# A nanobody on the loops of a Bacteroides DUF1573 protein

The surface this nanobody covers is made mostly of loops. Two prolines and a valine offer a nonpolar patch, with lysines and an asparagine close by. It belongs to our target, a DUF1573 domain-containing protein from Bacteroides. All structures and binding effects here come from computation, not from laboratory measurement.

Target sequence: MRYFITLMFIIILCGCDNSQMASSSSTPLKSNMNEEEPVFSFSNEVIDLGTIDKKKNEFVTTSFQFANMGTKPLVIKKVDVSCGCVKVDYAKSPIVKGQKSEIKVTLDVRKLNGYFHKKIYIISNVEDDTEELLIKGTIIENL

Starting nanobody: EVQLVESGGGLVQAGGSLRLSCVASGINSNLDYMAWYRQPPGNERDWVATIVGDFIMYADSVKGRFTVSRDNAKNTLYLQMNSLEPEDTATYYCWDLRRDIWGQGTLVTVSS

Predicted structure:
């Protein structure tokens, strides 16, 4: 496709397509996300820890496994949690295309009771998107 | 074609300072997504620092001693290295994360 615009001044008579300008030239603004961006691919975004007896467990550790399925390196800037009972550990270095990594989560259950759900927010170089993870479960204390 | 050229390496005594430069050349070069890595003799490349937009992160081993900055008008990324230790001896590389392009490296030797 393509006629060079510089020829248009001369070729008014050129019985060519009236759509000379480029009706096909302007690519829609859709981005080629897979070609230009990092992409989180989590195995699970929700982890249910089930029933936890806090007399037997003071801390519970789990992890959210993921890979970068995008074409550019993925950088986690920070991870926000709403509870001091949740600690996270994650890679600070860039995660290259296809590399697997994890968000390791340690939950302090000593001050928790009953049903809980805790959200974890990942701030990264993935534009227009904040990854949201959830851990949930039920804390019991033997009578 | 985008190229990255590191410079500013050399021999320095422990406790000294060096500033490394990474000059980007080529059409559409920008420095929004960059990293510094280093390769100690006989070892793998280790991450040093990353800059993503206004966000800067450092490896624990260099935090407080090294500072990343950039001058977009000169297409240059800097690594200011202070309080250098012999363990900082390495070839230092800059990496354009958007384009997956590495420089050829600049050697830093810190003598005791």
């Amino acid at each position: 496709m393509r006629y060079f615009i510089t020829l248009m001044f001369i070729i008014i008579l050129c019985g060519c397509d009236n759509s000379q300008m480029a009706s096909s030239s302007s690519t829609p603004l859709k981005s080629n996300m897979n070609e230009e961006e990092p992409v989180f691919s989590f195995s699970n975004e929700v982890i249910d820890l089930g029933t936890i007896d806090k007399k037997k467990n003071e801390f519970v550790t789990t992890s959210f496994q993921f890979a970068n399925m995008g074409t550019k390196p993925l950088v986690i800037k920070k991870v926000d949690v709403s509870c001091g009972c949740v600690k996270v550990d994650y890679a600070k270095s860039p995660i290259v295309k296809g590399q697997k990594s994890e968000i390791k989560v340690t939950l302090d259950v000593r001050k928790l009771n009953g049903y809980f759900h805790k959200k974890i927010y990942i701030i990264s170089n993935v534009e227009d998107d904040t990854e949201e993870l959830l851990i949930k479960g039920t804390i019991i204390e033997n009578l | 074609e985008v190229q990255l050229v590191e410079s500013g390496g050399g021999l320095v005594q422990a406790g000294g300072s060096l500033r490394l430069s990474c000059v980007a050349s080529g059409i559409n070069s920008n420095l929004d997504y960059m990293a510094w890595y280093r390769q100690p003799p006989g070892n793998e490349r280790d991450w040093v620092a990353t800059i993503v937009g206004d966000f800067i992160m450092y490896a624990d081993s260099v935090k407080g001693r090294f500072t990343v900055s950039r001058d977009n008008a000169k297409n240059t990324l800097y690594l200011q290295m202070n309080s250098l230790e012999p363990e900082d001896t390495a070839t230092y590389y800059c990496w354009d994360l958007r384009r997956d392009i590495w420089g050829q490296g600049t050697l830093v030797t810190v003598s005791s």

In the starting model, the binder's framework residue Trp47 lies against target Lys92, Ser93 and Pro94. Of the binder's three variable loops, CDR1 reaches target Asn125, CDR2 covers target Val75 and Lys77, and CDR3 meets target Lys72, Pro73, Pro94 and Val96. Mutations are always in the binder, and each mutant is compared with the parent sequence, meaning the best design so far.

## Around the target's prolines and valine

Does the mutant with Y33W, F55N, L97I and R99L bind more tightly or more loosely than the parent sequence?

Prediction: More loosely, so it is set aside. In CDR1, Trp33 gains contact with target Val75 and Ser124 but loses the tyrosine's hydrogen bond to Asn125. Binder Asn55 trades packing on target Lys77 for a hydrogen bond to its backbone. In CDR3, Ile97 adds target Val75, and position 99 still only grazes target Lys72. No single mutation can be blamed.

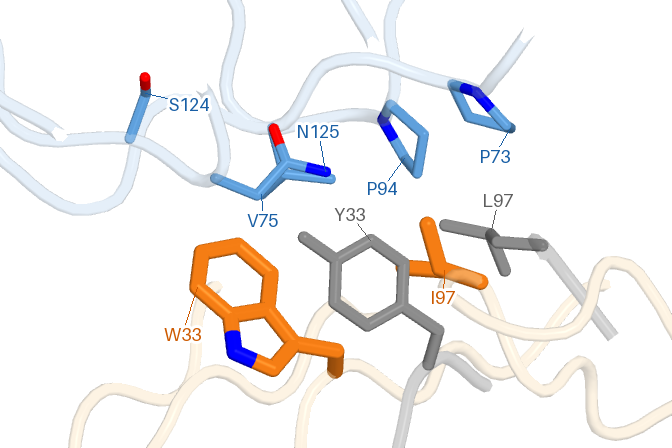
L97I and Y33W, with old side chains in gray, new ones in orange, and target Pro73, Val75, Pro94, Ser124 and Asn125 in blue. The close-ups each come from a single predicted structure, whose polar contacts are dashed; the discussion ignores those that don't recur across predictions.

Does T50L with F55W improve or worsen binding?

Prediction: It worsens it greatly. In the parent's CDR2, Thr50 rests on target Val75 and Phe55 on target Lys77. Both replacements are larger and may crowd the site, but the mutant has no reliable modelled position in which to check that.

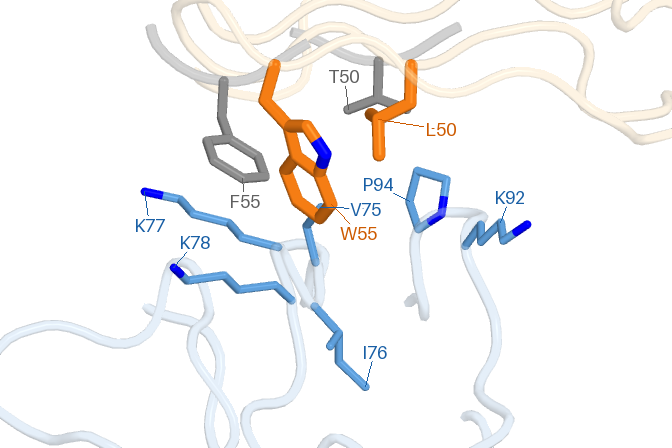
T50L and F55W near target Val75, Lys77, Lys92 and Pro94.

Which binds more strongly, the L97F and R98V mutant or the parent sequence?

Prediction: They look equivalent, and the parent stays. Binder Phe97 keeps target Pro73 and Pro94 and adds Val75. Binder Val98 leans on target Lys72 and retains the backbone hydrogen bond to it. As the nanobody shifts, its Trp47 and Trp95 each lose a proline contact, so gains and losses may cancel.

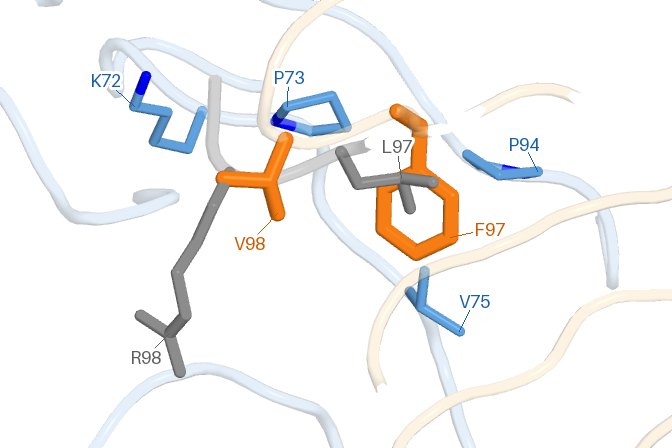
L97F and R98V beside target Lys72, Pro73, Val75 and Pro94.

Is binding tighter or looser with F55K and L97R?

Prediction: Far looser, with no dependable bound arrangement. Binder Phe55 had packed against target Lys77, and binder Leu97 against the two prolines. A lysine facing another lysine could be repelled, and arginine's charge would find little compensation on nonpolar rings.

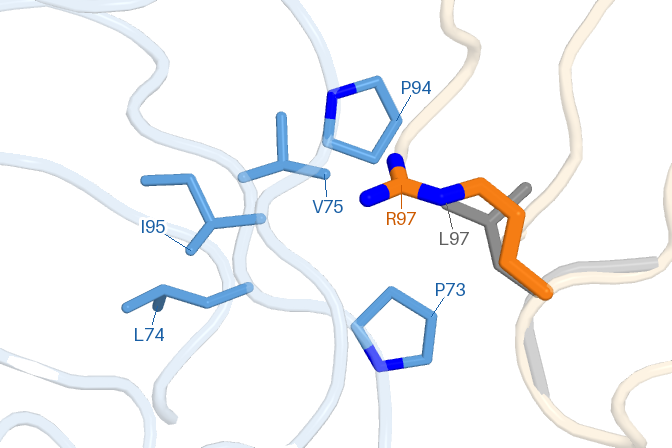
L97R laid onto the parent's pose, near target Pro73, Val75 and Pro94.

## CDR2 and the target's Lys77 and Lys92

Does M57N help or hurt binding?

Prediction: It helps, and this mutant becomes the parent sequence. Binder Met57 brushed target Val75, Ile76, Lys77 and Lys92, whereas the shorter, polar Asn57 only skims Lys92. Meanwhile, binder Phe55 gains contact with target Val75. Removing a flexible, poorly packed side chain may let its neighbour settle.

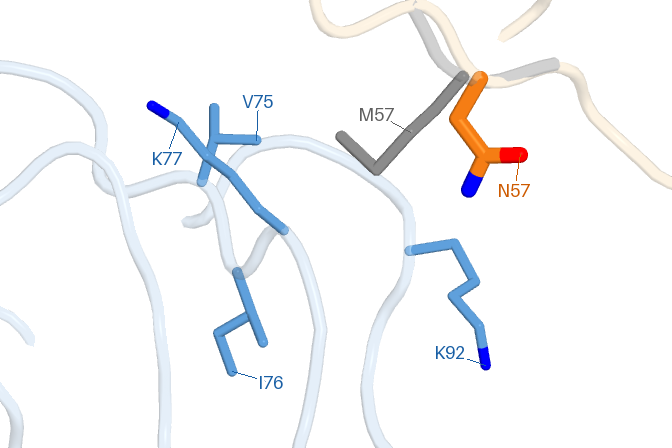
M57N with target Val75, Ile76, Lys77 and Lys92.

How does the mutant with T50I, V52M, F55L and N57W rank against the parent sequence?

Prediction: The parent binds much more strongly. These mutations rebuild the CDR2 face over target Val75, Lys77 and Lys92, enlarging three side chains and removing the ring at binder position 55. A poor fit is plausible, though the mutant cannot be placed with any certainty.

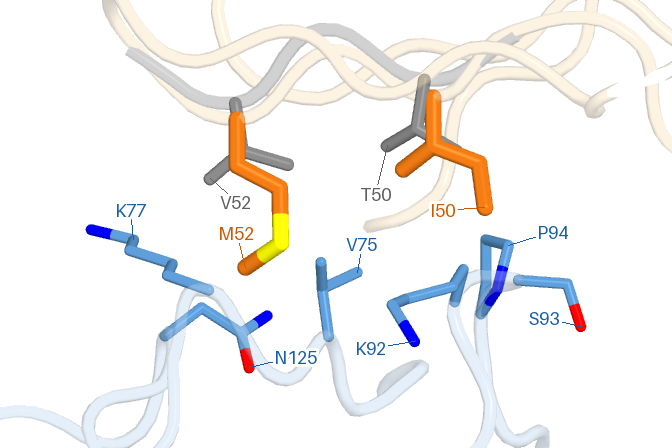
V52M and T50I laid onto the parent's pose, near target Val75, Lys77, Pro94 and Asn125.

## CDR3 and the target's Lys72 and Pro73

Do R98D and D100L make the nanobody hold more tightly or more loosely?

Prediction: More tightly, and both are carried forward. Binder Arg98 had a backbone hydrogen bond to target Lys72, and Asp98 now forms a salt bridge with that lysine. Binder Asp100 had no lasting contact, while Leu100 packs against target Pro73. The nanobody also shifts. Pairing opposite charges and covering a nonpolar ring could each help, but their shares cannot be separated.

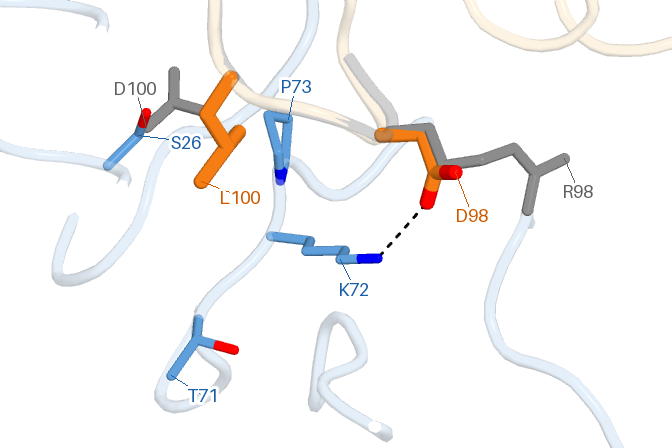
D100L and R98D near target Thr71, Lys72 and Pro73, with the old binder laid onto the new pose.

Is binding improved or worsened by N57P, L97E, D98S and L100D?

Prediction: Sharply worsened, and no convincing complex emerges. Binder Ser98 cannot form the salt bridge to target Lys72, and acids replace both leucines that covered target Pro73. Proline at binder position 57, near target Lys92, might also strain the backbone.

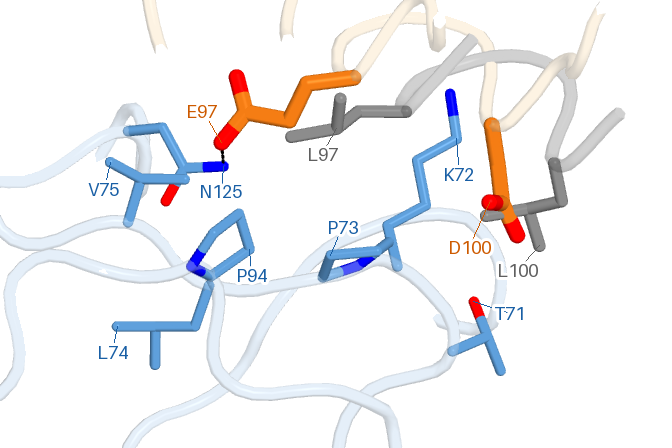
L97E and L100D beside target Lys72, Pro73, Val75 and Pro94.

## Across the site, from the target's Asn125 to Pro94

Which is the stronger binder, the parent sequence or the mutant with S29A, N30S, L31V and V52L?

Prediction: The mutant appears stronger and becomes the parent. Binder Leu52 keeps valine's contact with target Val75 and also reaches Asn125, although binder Phe55 loses its hold on Val75. The longer side chain may fill spare room. The three CDR1 positions make no steady target contact before or after, but an indirect contribution remains possible.

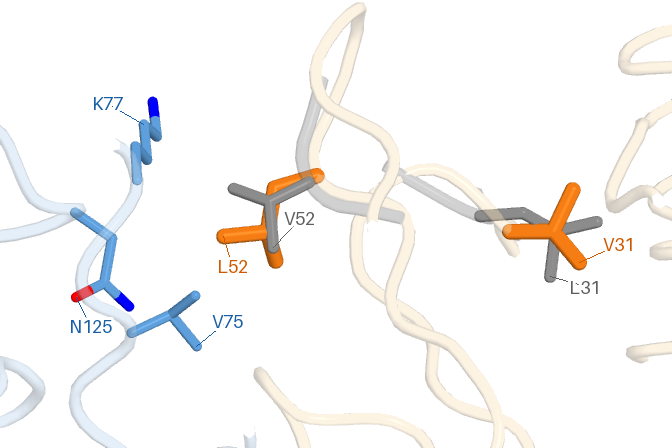
V52L and L31V with target Val75, Lys77 and Asn125.

With L52T, F55E, L97W and L100Y, is binding tighter or looser?

Prediction: Much looser, with no trustworthy placement on the target. CDR2 gives up hydrophobic side chains that covered target Val75, Asn125 and Lys77, while CDR3 takes on bulky rings where leucines met the prolines. Lost packing or crowding could be responsible.

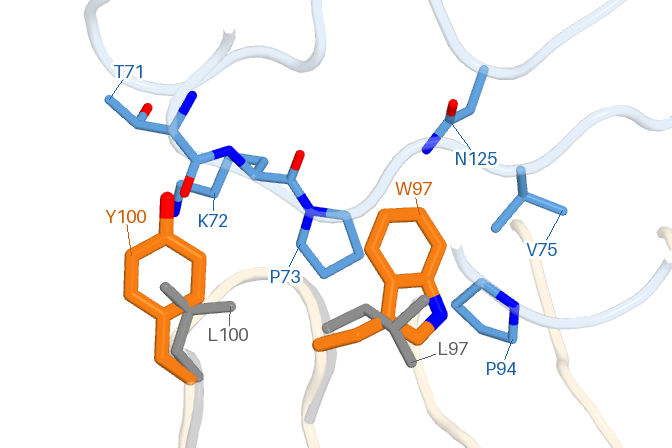
L100Y and L97W laid onto the parent's pose, near target Lys72, Pro73, Val75 and Pro94.

Does L97Y alone improve or worsen binding?

Prediction: It worsens it severely, leaving the bound structure uncertain. Binder Leu97 had fitted against target Pro73 and Pro94. Since phenylalanine was tolerated here, tyrosine's hydroxyl may be the problem on this nonpolar patch. However, that earlier mutant had a different parent and a second mutation, so ring size could matter too.

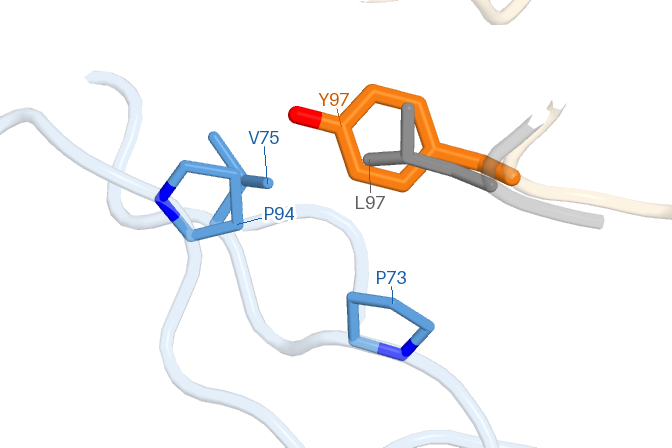
L97Y with target Pro73, Val75 and Pro94.

Where does the mutant with L52F, N57D, L97R and L100I stand against the parent sequence?

Prediction: The parent is far stronger, and the mutant finds no well-defined binding position. Arginine again replaces the leucine lying on target Pro73 and Pro94, making it a reasonable suspect. The other mutations alter residues facing target Val75, Asn125, Lys92 and Pro73, so it may not act alone.

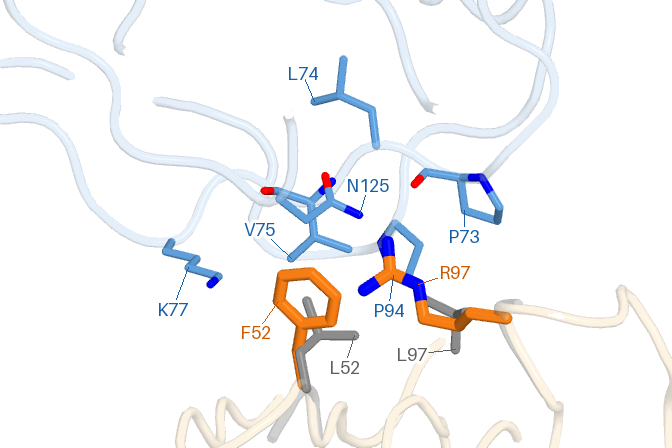
L97R and L52F laid onto the parent's pose, near target Pro73, Val75, Pro94 and Asn125.

Do T50Y, L52W, F55E and W95Y tighten or loosen binding?

Prediction: They loosen it greatly, and the nanobody shifts. Binder Tyr50 adds packing on target Pro94 and a hydrogen bond to the backbone of Ile76. Binder Trp52 trades target Val75 for Lys77, which binder Glu55 also touches. In CDR3, Tyr95 merely grazes target Pro73, where tryptophan covered both prolines. That loss may outweigh the new contacts.

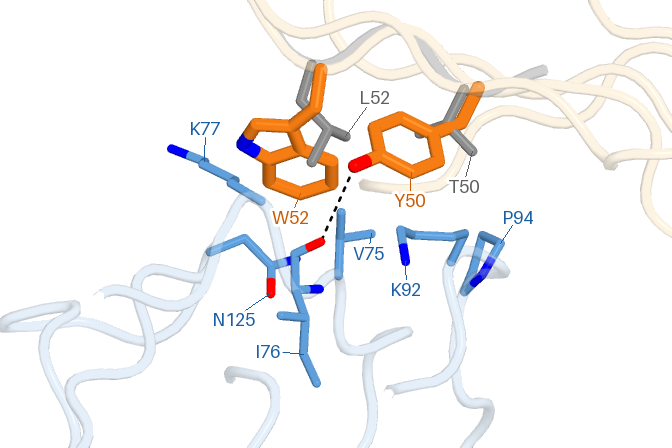
T50Y and L52W beside target Val75, Ile76, Lys77, Pro94 and Asn125.

Does F55V improve or worsen binding to the target?

Prediction: It worsens it, so phenylalanine stays. Binder Val55 still meets target Lys77, binder Leu52 now does too, and binder Asn57 gains hydrogen bonds to the target backbone at Ile76 and Lys92. These contacts do not explain the decline. Perhaps a broad ring covers lysine's hydrocarbon stem better than valine can.

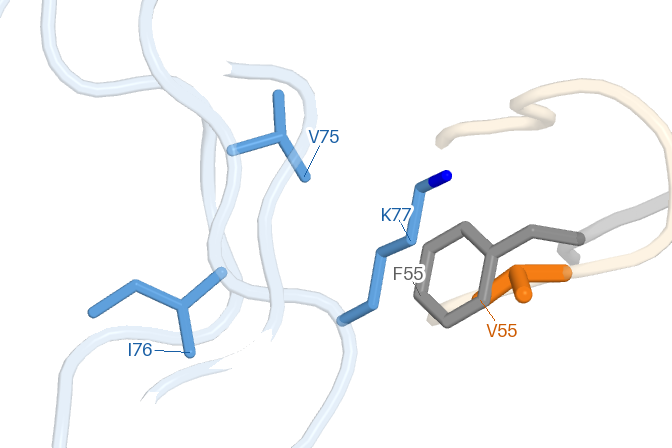
F55V with target Val75, Ile76 and Lys77.

Which binds more strongly, the L52Y and L97M mutant or the parent sequence?

Prediction: Neither stands out, and the parent is kept. Binder Tyr52 gains a hydrogen bond to target Asn125 but gives up Val75, which binder Phe55 now contacts. Binder Met97 covers both target prolines as well as Val75, suggesting that a flexible nonpolar chain can stand in for leucine.

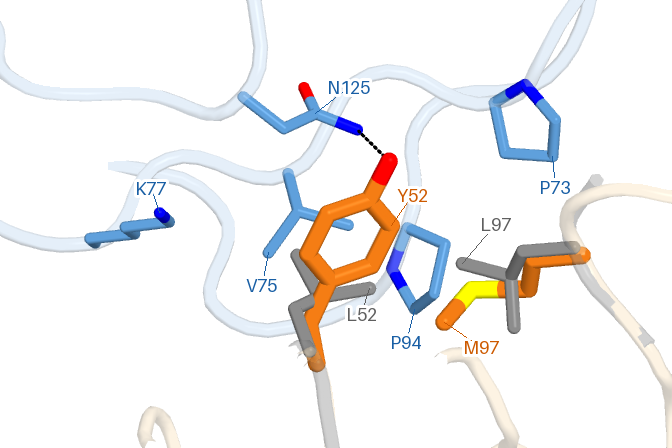
L97M and L52Y near target Pro73, Val75, Pro94 and Asn125.

## The whole interface

The best design carries S29A, N30S, L31V, V52L, M57N, R98D and D100L. It is predicted to bind far better than the starting nanobody, with a confidently modelled interface.

Final sequence: EVQLVESGGGLVQAGGSLRLSCVASGINASVDYMAWYRQPPGNERDWVATILGDFINYADSVKGRFTVSRDNAKNTLYLQMNSLEPEDTATYYCWDLDRLIWGQGTLVTVSS

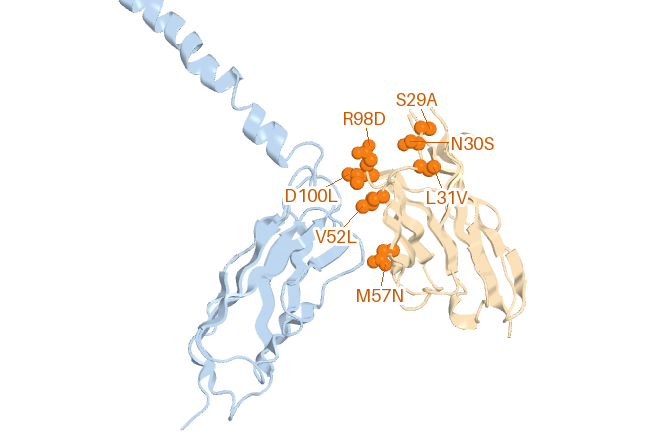
The final complex, with the target in pale blue, the binder in pale orange, and side chains that differ from the start as orange spheres.

The predictions favor nonpolar cover for target Pro73 and Pro94, supplied by binder Trp47, Trp95, Leu97 and Leu100, with an acid at binder position 98 to pair with target Lys72. In CDR2, they favor a small Thr50 on target Val75, a medium-sized hydrophobic Leu52 spanning target Val75 and Asn125, an aromatic Phe55 against target Lys77, and a short, polar Asn57 at the margin.

They argue most directly against tyrosine at binder position 97 and valine at 55, each tested alone. Combined mutations also suggest avoiding charge at binder positions 55 and 97, extra bulk at 50, and the loss of Trp95. Overall, the models prefer well-fitted hydrophobic side chains on the target's prolines and valine, with negative charge reserved for its Lys72.